# Nanobody variants against the bacterial Trp operon repressor

The binder, a nanobody, covered a largely helical surface of the bacterial Trp operon repressor. The patch included a short glycine-methionine-proline loop, the helices on either side of it, and the end of a more distant helix in the chain. All structures and binding changes described here came from computation, not from experiment.

Target sequence: MQQDFKELIQILLEIDNPADMECFLEEILTPSEKKDVILRWKLLKMVHSGMPQRQIASNLRISLCKITRGSKILKNPDSTCKRFLDRGLSEDTK

Starting nanobody: EVQLVESGGGLVQPGGSLTLSCAASGFTISRYSMAWYRQAPGKKRELVAGVSVVNLTFYMDSVKGRFTISRDNAKNSVYLQMNSLRAEDTAVYYCAAWLSRDDADNEHYWGQGTLVTVSS

Predicted complex (target, then binder):
Amino acid sequence: MQQDFKELIQILLEIDNPADMECFLEEILTPSEKKDVILRWKLLKMVHSGMPQRQIASNLRISLCKITRGSKILKNPDSTCKRFLDRGLSEDTK
Amino acid sequence: EVQLVESGGGLVQPGGSLTLSCAASGFTISRYSMAWYRQAPGKKRELVAGVSVVNLTFYMDSVKGRFTISRDNAKNSVYLQMNSLRAEDTAVYYCAAWLSRDDADNEHYWGQGTLVTVSS
Repeated sequence: MQQDFKELIQILLEIDNPADMECFLEEILTPSEKKDVILRWKLLKMVHSGMPQRQIASNLRISLCKITRGSKILKNPDSTCKRFLDRGLSEDTK
Repeated sequence: EVQLVESGGGLVQPGGSLTLSCAASGFTISRYSMAWYRQAPGKKRELVAGVSVVNLTFYMDSVKGRFTISRDNAKNSVYLQMNSLRAEDTAVYYCAAWLSRDDADNEHYWGQGTLVTVSS
């Protein structure tokens, strides 16, 4: 089980373009799982932005449990998610 | 003092486009997260889109793919490009700003709103 996860991570690291990555994830994830992953990323961005948790819950119509989980991730200074969110996404420049 | 002033609202046909602007005065938006909210008659105010201080954007599902939020710190302004407008997008649109802090009860600033009407 843990070995299979390590192999999956290695495959993800080998994918070097968005089209292949999108196809791979769409083949492996069900539509429901894809929706959940997208929602979790959106939630992390909203918590990181400082939006009050009750507003997030009301606007997304999700439980506070899901928001609390995201908040705990971002309160950990060693969080990988926090590191990427703090840096933001760069656009390619010429 | 501190003001957020929305503009660009109006009457538009379904399928049309509109650009909303929000100009800030009395503070600089560079350290603030910014968002657009809307309130239709008889409804609660709801989030439409937001943008963080590091330019990460998020959208409600009802507008994703049709609306684009952007910030211009040099002009101290935030924009909402609205495309493929539908009747259900009819609402008063409000600009909001808040500091990105650990405290969930961060100070919020609100504009007075601009009316968008989508009608055939």

Residues are numbered sequentially along each chain, not by an antibody scheme. Every mutation was in the binder, and each mutant was compared with the parent sequence, meaning the best design up to that point.

## CDR3 and CDR2 around the target's short loop

With p.Trp98Tyr + p.Ala104Pro, computed binding went up, and this mutant became the parent sequence. In CDR3, Trp98 had hydrogen-bonded to the backbone of target Ser49. Tyr98 still lay against target Gly50 and Met51, but exchanged Ser49 for contact with Pro52 and a hydrogen bond to Gln55. Binder His108 lost its contact with that proline, and Pro104 made no lasting contact. Tyrosine was the likelier contributor, though it was not tested alone.

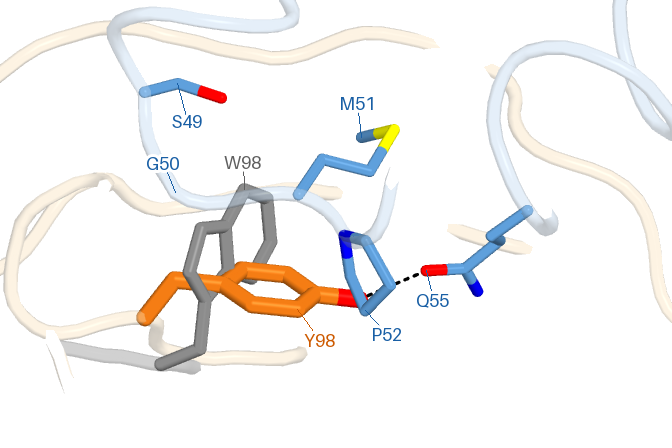
Close-up of p.Trp98Tyr, with the old side chain gray, the new one orange, and target Ser49, Gly50, Met51, Pro52 and Gln55 blue. Throughout, dashed lines are the polar contacts of just the one model drawn; the discussion ignores those that don't recur across predictions.

The CDR2 mutant p.Leu56Gln + p.Phe58Pro ranked far worse. Leu56 had rested against target Leu85, Gly88 and Leu89, and Phe58 against target Lys45, Met46, Ser49 and Met51. The mutant could not be placed reliably. A polar amide and a backbone-constraining proline were probably poor substitutes for this hydrophobic packing.

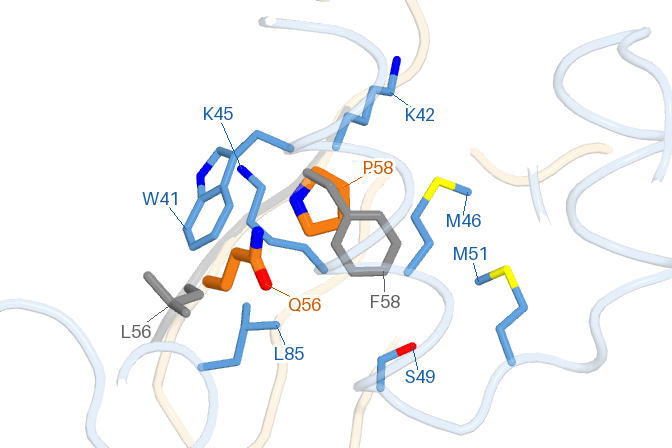
The p.Leu56Gln + p.Phe58Pro mutant laid onto the parent's pose, near target Lys45, Met46, Met51 and Leu85.

For p.Ile29Phe + p.Arg101Thr, predicted binding was improved, and both mutations were carried forward. Position 29 in CDR1 had no persistent target contact before or after. Arg101 had lain along target Val47, His48 and Leu74, bonding to the Leu74 backbone, whereas Thr101 only grazed His48. This loss of contact did not explain the gain.

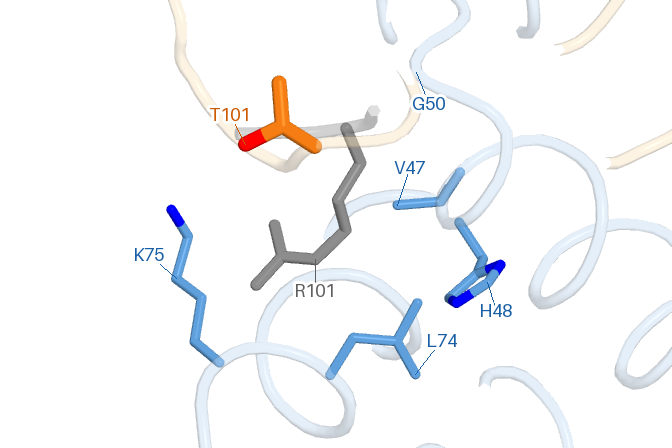
The p.Arg101Thr site beside target Val47, His48 and Leu74.

## CDR1 and CDR3 along target His48 to Gln55

The mutant p.Ser33Arg + p.Tyr98Leu was much less likely to bind, by the model. Ser33 in CDR1 had sat against target Ser49 and hydrogen-bonded to its backbone. No dependable arrangement emerged for the mutant. Arginine may have been too bulky for that close approach, while leucine lacked the ring and hydroxyl of Tyr98.

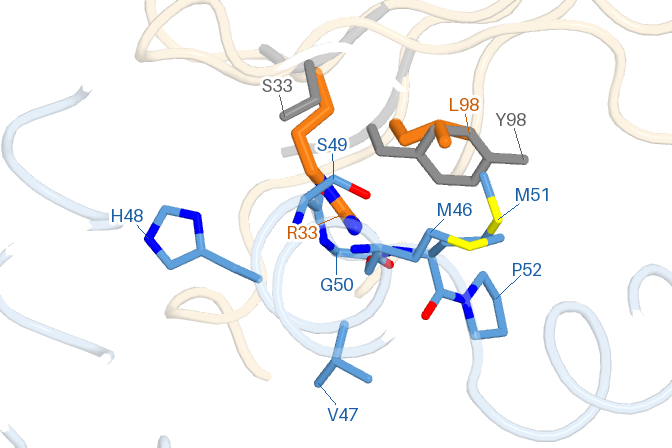
The p.Ser33Arg + p.Tyr98Leu mutant overlaid on the parent's pose, with target Met46 through Pro52.

After p.Tyr98Ile + p.Asn106Tyr, computed binding went down. Ile98 touched target Ser49, Gly50 and Met51, but no longer Pro52 or Gln55. Tyr106 gave up the hydrogen bond that Asn106 had made to the target Gly50 backbone. Binder Thr101 gained contact with that glycine, apparently too little to offset the losses.

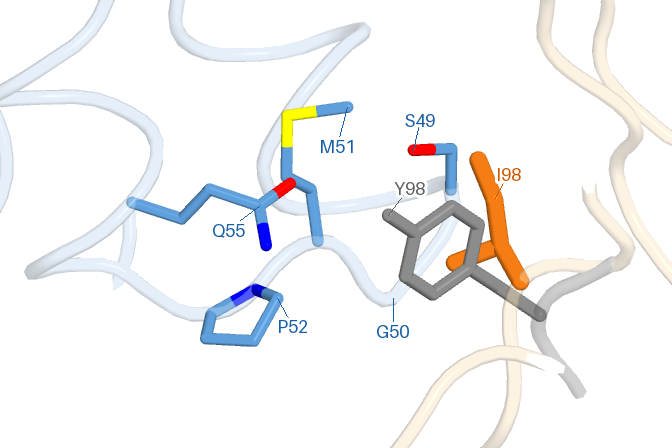
The p.Tyr98Ile site with target Ser49 through Pro52 and Gln55.

The pair p.Tyr98Trp + p.Ser100Ala left predicted binding essentially unchanged and was not kept. Trp98 bonded to the target Ser49 backbone in place of Gln55, while Ala100 lacked the hydroxyl that had bonded to the target His48 backbone. Other contacts shifted too, with binder Tyr37 replacing Leu47 as the hydrogen-bond partner of target Asn59. Gains and losses may have cancelled.

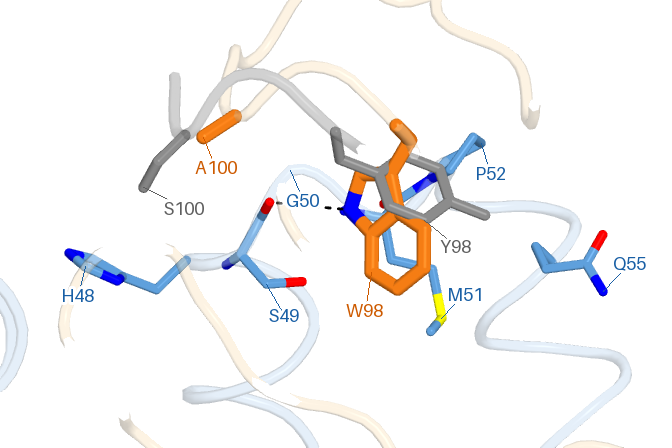
A view of p.Tyr98Trp + p.Ser100Ala with target His48 through Pro52 and Gln55.

## CDR2 packing and the CDR3 backbone contacts

The mutant p.Leu56Val + p.Thr101Gln ranked worse. The shorter Val56 kept target Leu85 and Leu89 and reached Lys45, but lost Gly88, while Gln101 only brushed target Gly50. Binder Tyr98 also traded target Pro52 and Gln55 for a bond to Ser49, and binder Val54 lost target Arg87, suggesting a less favorable seating of the nanobody.

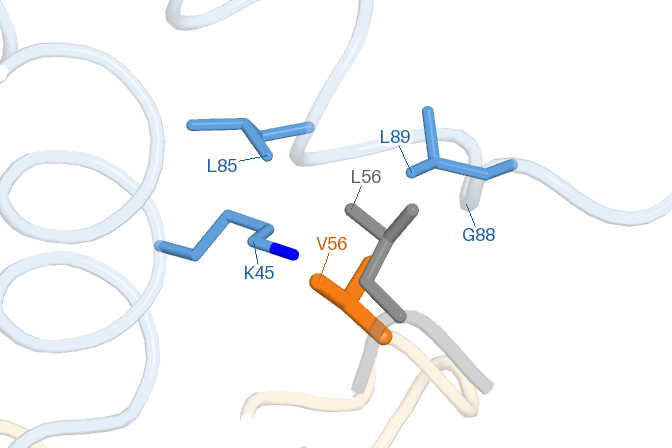
The p.Leu56Val site among target Lys45, Leu85, Gly88 and Leu89.

With p.Tyr98Met + p.Leu99Pro, predicted binding was reduced. Of the tyrosine's target partners, Met98 retained only Met51. Position 99 stayed marginal to the interface, and binder Asn106 lost its bond to target Gly50. A flexible side chain probably covered the target loop less well than a ring, and proline may have reshaped CDR3.

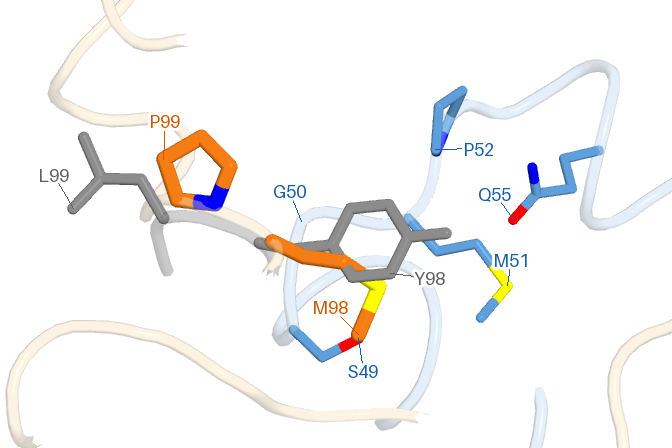
A view of p.Tyr98Met + p.Leu99Pro beside target Ser49 through Pro52 and Gln55.

The mutant p.Ser100Gln + p.Thr101Gln ranked about level with the parent sequence, which was retained. Gln100 lay against target His48 and hydrogen-bonded to it, plausibly making up for the serine's backbone bond. Gln101 had no stable contact, but Thr101 had made very little.

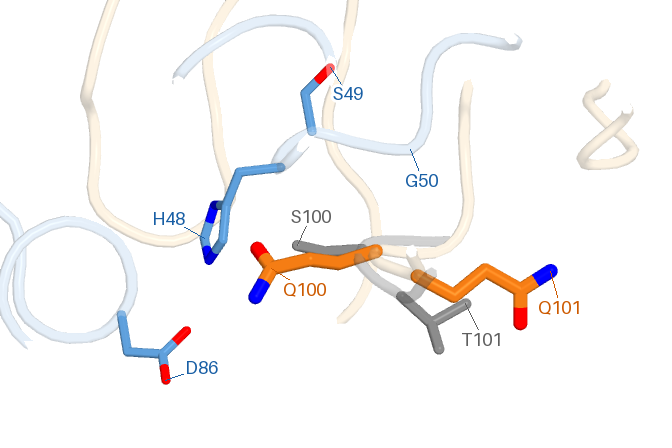
A view of p.Ser100Gln + p.Thr101Gln with target His48, Ser49, Gly50 and Asp86.

For p.Phe58Trp + p.Ser100Thr, computed binding went down sharply. The modelled complex was too uncertain to assign contacts. Phe58 had fitted among target Lys45, Met46, Ser49 and Met51, where a larger indole may not have had room. Threonine's added methyl could also have disturbed the bond to target His48.

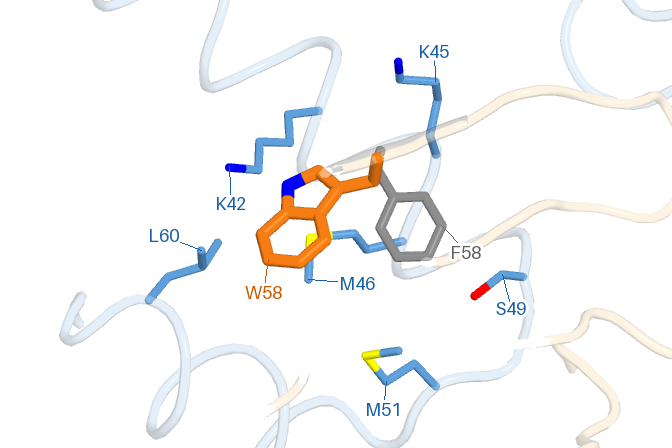
The p.Phe58Trp mutation laid onto the parent's pose, among target Lys45, Met46, Ser49 and Met51.

## The CDR2 tip at target Leu85 and CDR3 at the short loop

With p.Val54Ser + p.Asn55Asp, predicted binding was greatly improved, and this mutant became the parent sequence. Val54 had leaned on target Arg87 and Gly88, whereas Ser54 hydrogen-bonded to the backbone of target Leu85. Binder Leu56 also gained contact with target Lys45. Helix ends often expose carbonyls that a small hydroxyl can satisfy, which may have mattered here. Position 55 made no consistent contact in either form, but a contribution from its new charge could not be excluded.

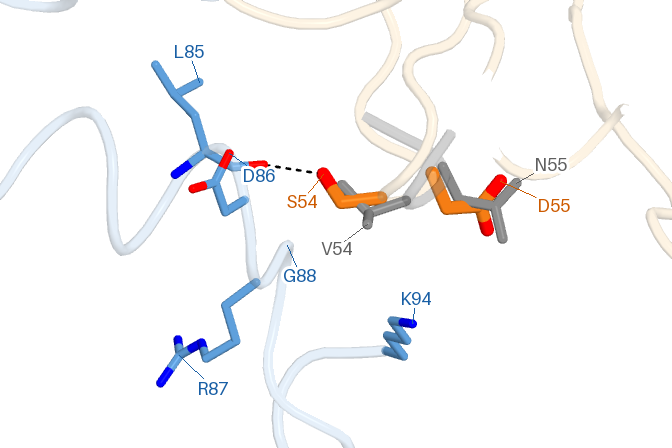
A view of p.Val54Ser + p.Asn55Asp with target Leu85 through Gly88 and Lys94.

The mutant p.Tyr98Trp + p.Asn106Thr was less likely to bind, by the model. Trp98 again bonded to the target Ser49 backbone at the expense of Pro52 and Gln55. Thr106 lost the asparagine's faint contact with target Gly50 and Pro52. Because tryptophan had appeared earlier in a neutral pair, the decline could not be assigned to it alone.

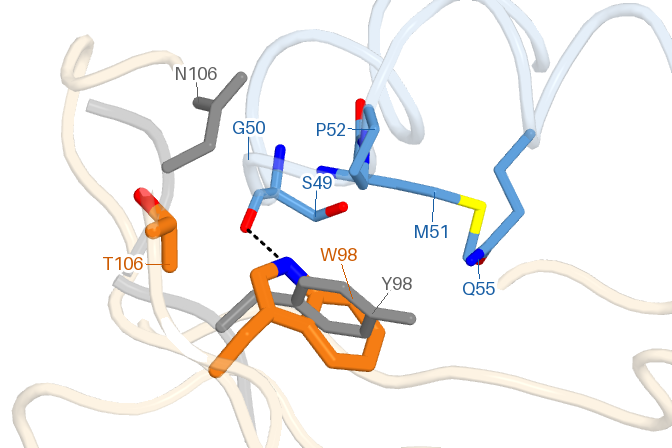
A view of p.Tyr98Trp + p.Asn106Thr with target Ser49 through Pro52 and Gln55.

The combination p.Ser54Ile + p.Tyr59Ile ranked far worse. No trustworthy placement was obtained. Isoleucine could not supply the Ser54 hydroxyl's bond to target Leu85. Binder Tyr59 had bonded to target Lys42 through its own backbone, so any harm there was probably indirect, through the shape of CDR2.

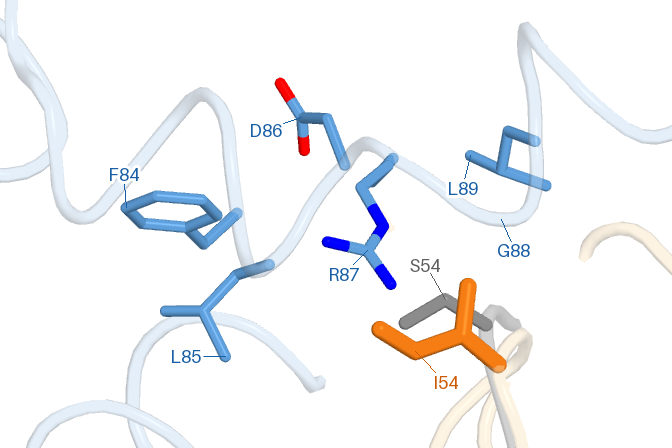
The p.Ser54Ile mutation overlaid on the parent's pose, beside target Phe84 through Leu89.

The pair p.Tyr98Trp + p.Ser100Ile reduced predicted binding. Trp98 made the same exchange as before, and Ile100 rested on target Ser49 without the bond to His48. Binder His108 regained contact with target Pro52, which seemingly did not compensate for the polar contacts given up.

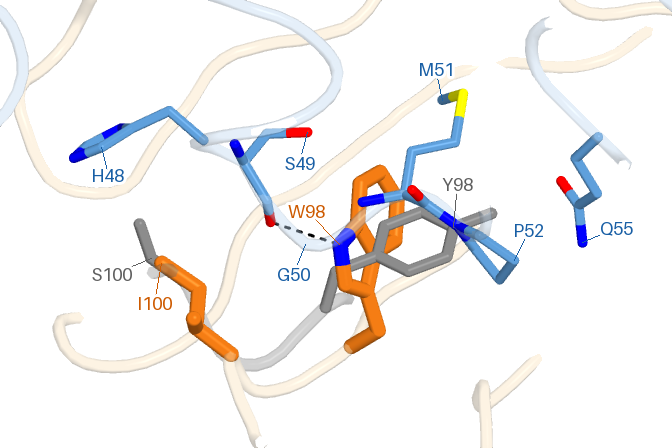
A view of p.Tyr98Trp + p.Ser100Ile with target His48 through Pro52 and Gln55.

## Binder serines facing the target backbone

After p.Ser33Asp + p.Ser54Asp, computed binding went down steeply. The serines had hydrogen-bonded to the backbone at target Ser49 and Leu85, respectively, and the mutant had no well-defined pose. Aspartate normally cannot donate a hydrogen bond, so either mutation may have set a negative charge against a carbonyl oxygen.

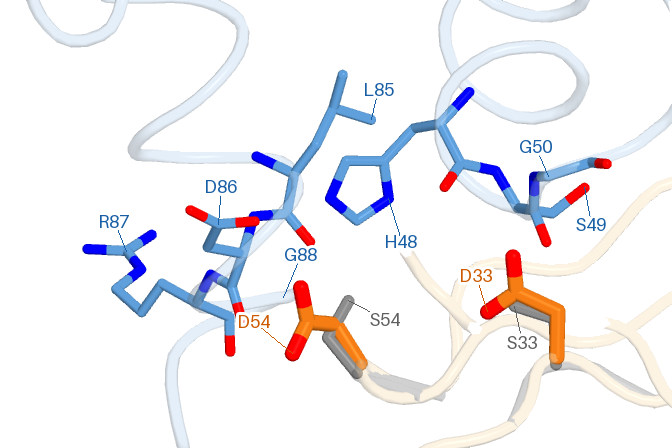
The p.Ser33Asp + p.Ser54Asp mutant laid onto the parent's pose, near target His48 through Gly50 and Leu85 through Gly88.

The mutant p.Ser54Phe + p.Ser100Asp was far less likely to bind, by the model. Its position on the target remained uncertain. The mutations removed the hydroxyls that had bonded to target Leu85 and His48, and the bulky ring and carboxylate replacing them probably suited those backbone sites poorly.

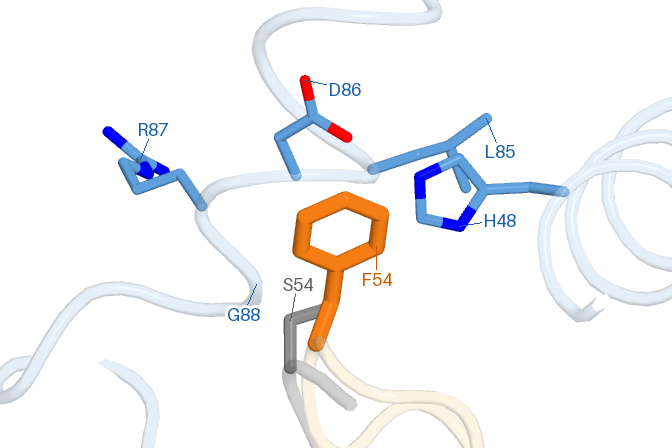
The p.Ser54Phe mutation overlaid on the parent's pose, with target His48 and Leu85 through Gly88.

## The whole interface

The best design carried p.Ile29Phe + p.Val54Ser + p.Asn55Asp + p.Trp98Tyr + p.Arg101Thr + p.Ala104Pro and ranked far better than the starting nanobody, with a confidently predicted interface.

Final sequence: EVQLVESGGGLVQPGGSLTLSCAASGFTFSRYSMAWYRQAPGKKRELVAGVSVSDLTFYMDSVKGRFTISRDNAKNSVYLQMNSLRAEDTAVYYCAAYLSTDDPDNEHYWGQGTLVTVSS

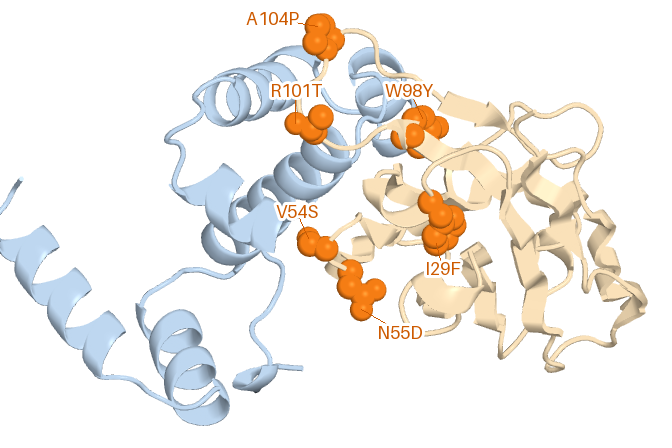
The whole final complex, with the target pale blue, the binder pale orange and side chains that differ from the start as orange spheres.

The predictions favored a binder with hydrophobic packing bordered by small hydrogen-bonding side chains. Binder Leu56 and Phe58 covered the target's leucines and methionines, while Tyr98 covered the short loop and reached target Gln55. Binder Ser33, Ser54 and Ser100 bonded to the target backbone at Ser49, Leu85 and His48, although position 100 also accepted glutamine or alanine in the pairs tried. Framework Tyr37, Leu47, Met60 and Asp61, the last in a salt bridge with target Lys42, were never varied. They completed the interface together with backbone bonds from binder Thr57 and Tyr59.

The predictions disfavored mutants with bulky or charged residues at binder positions 33 and 54, a shorter or polar residue at 56, proline or tryptophan at 58, or a nonaromatic residue at 98. Because the mutations came in pairs, each of these single-position preferences remained an inference.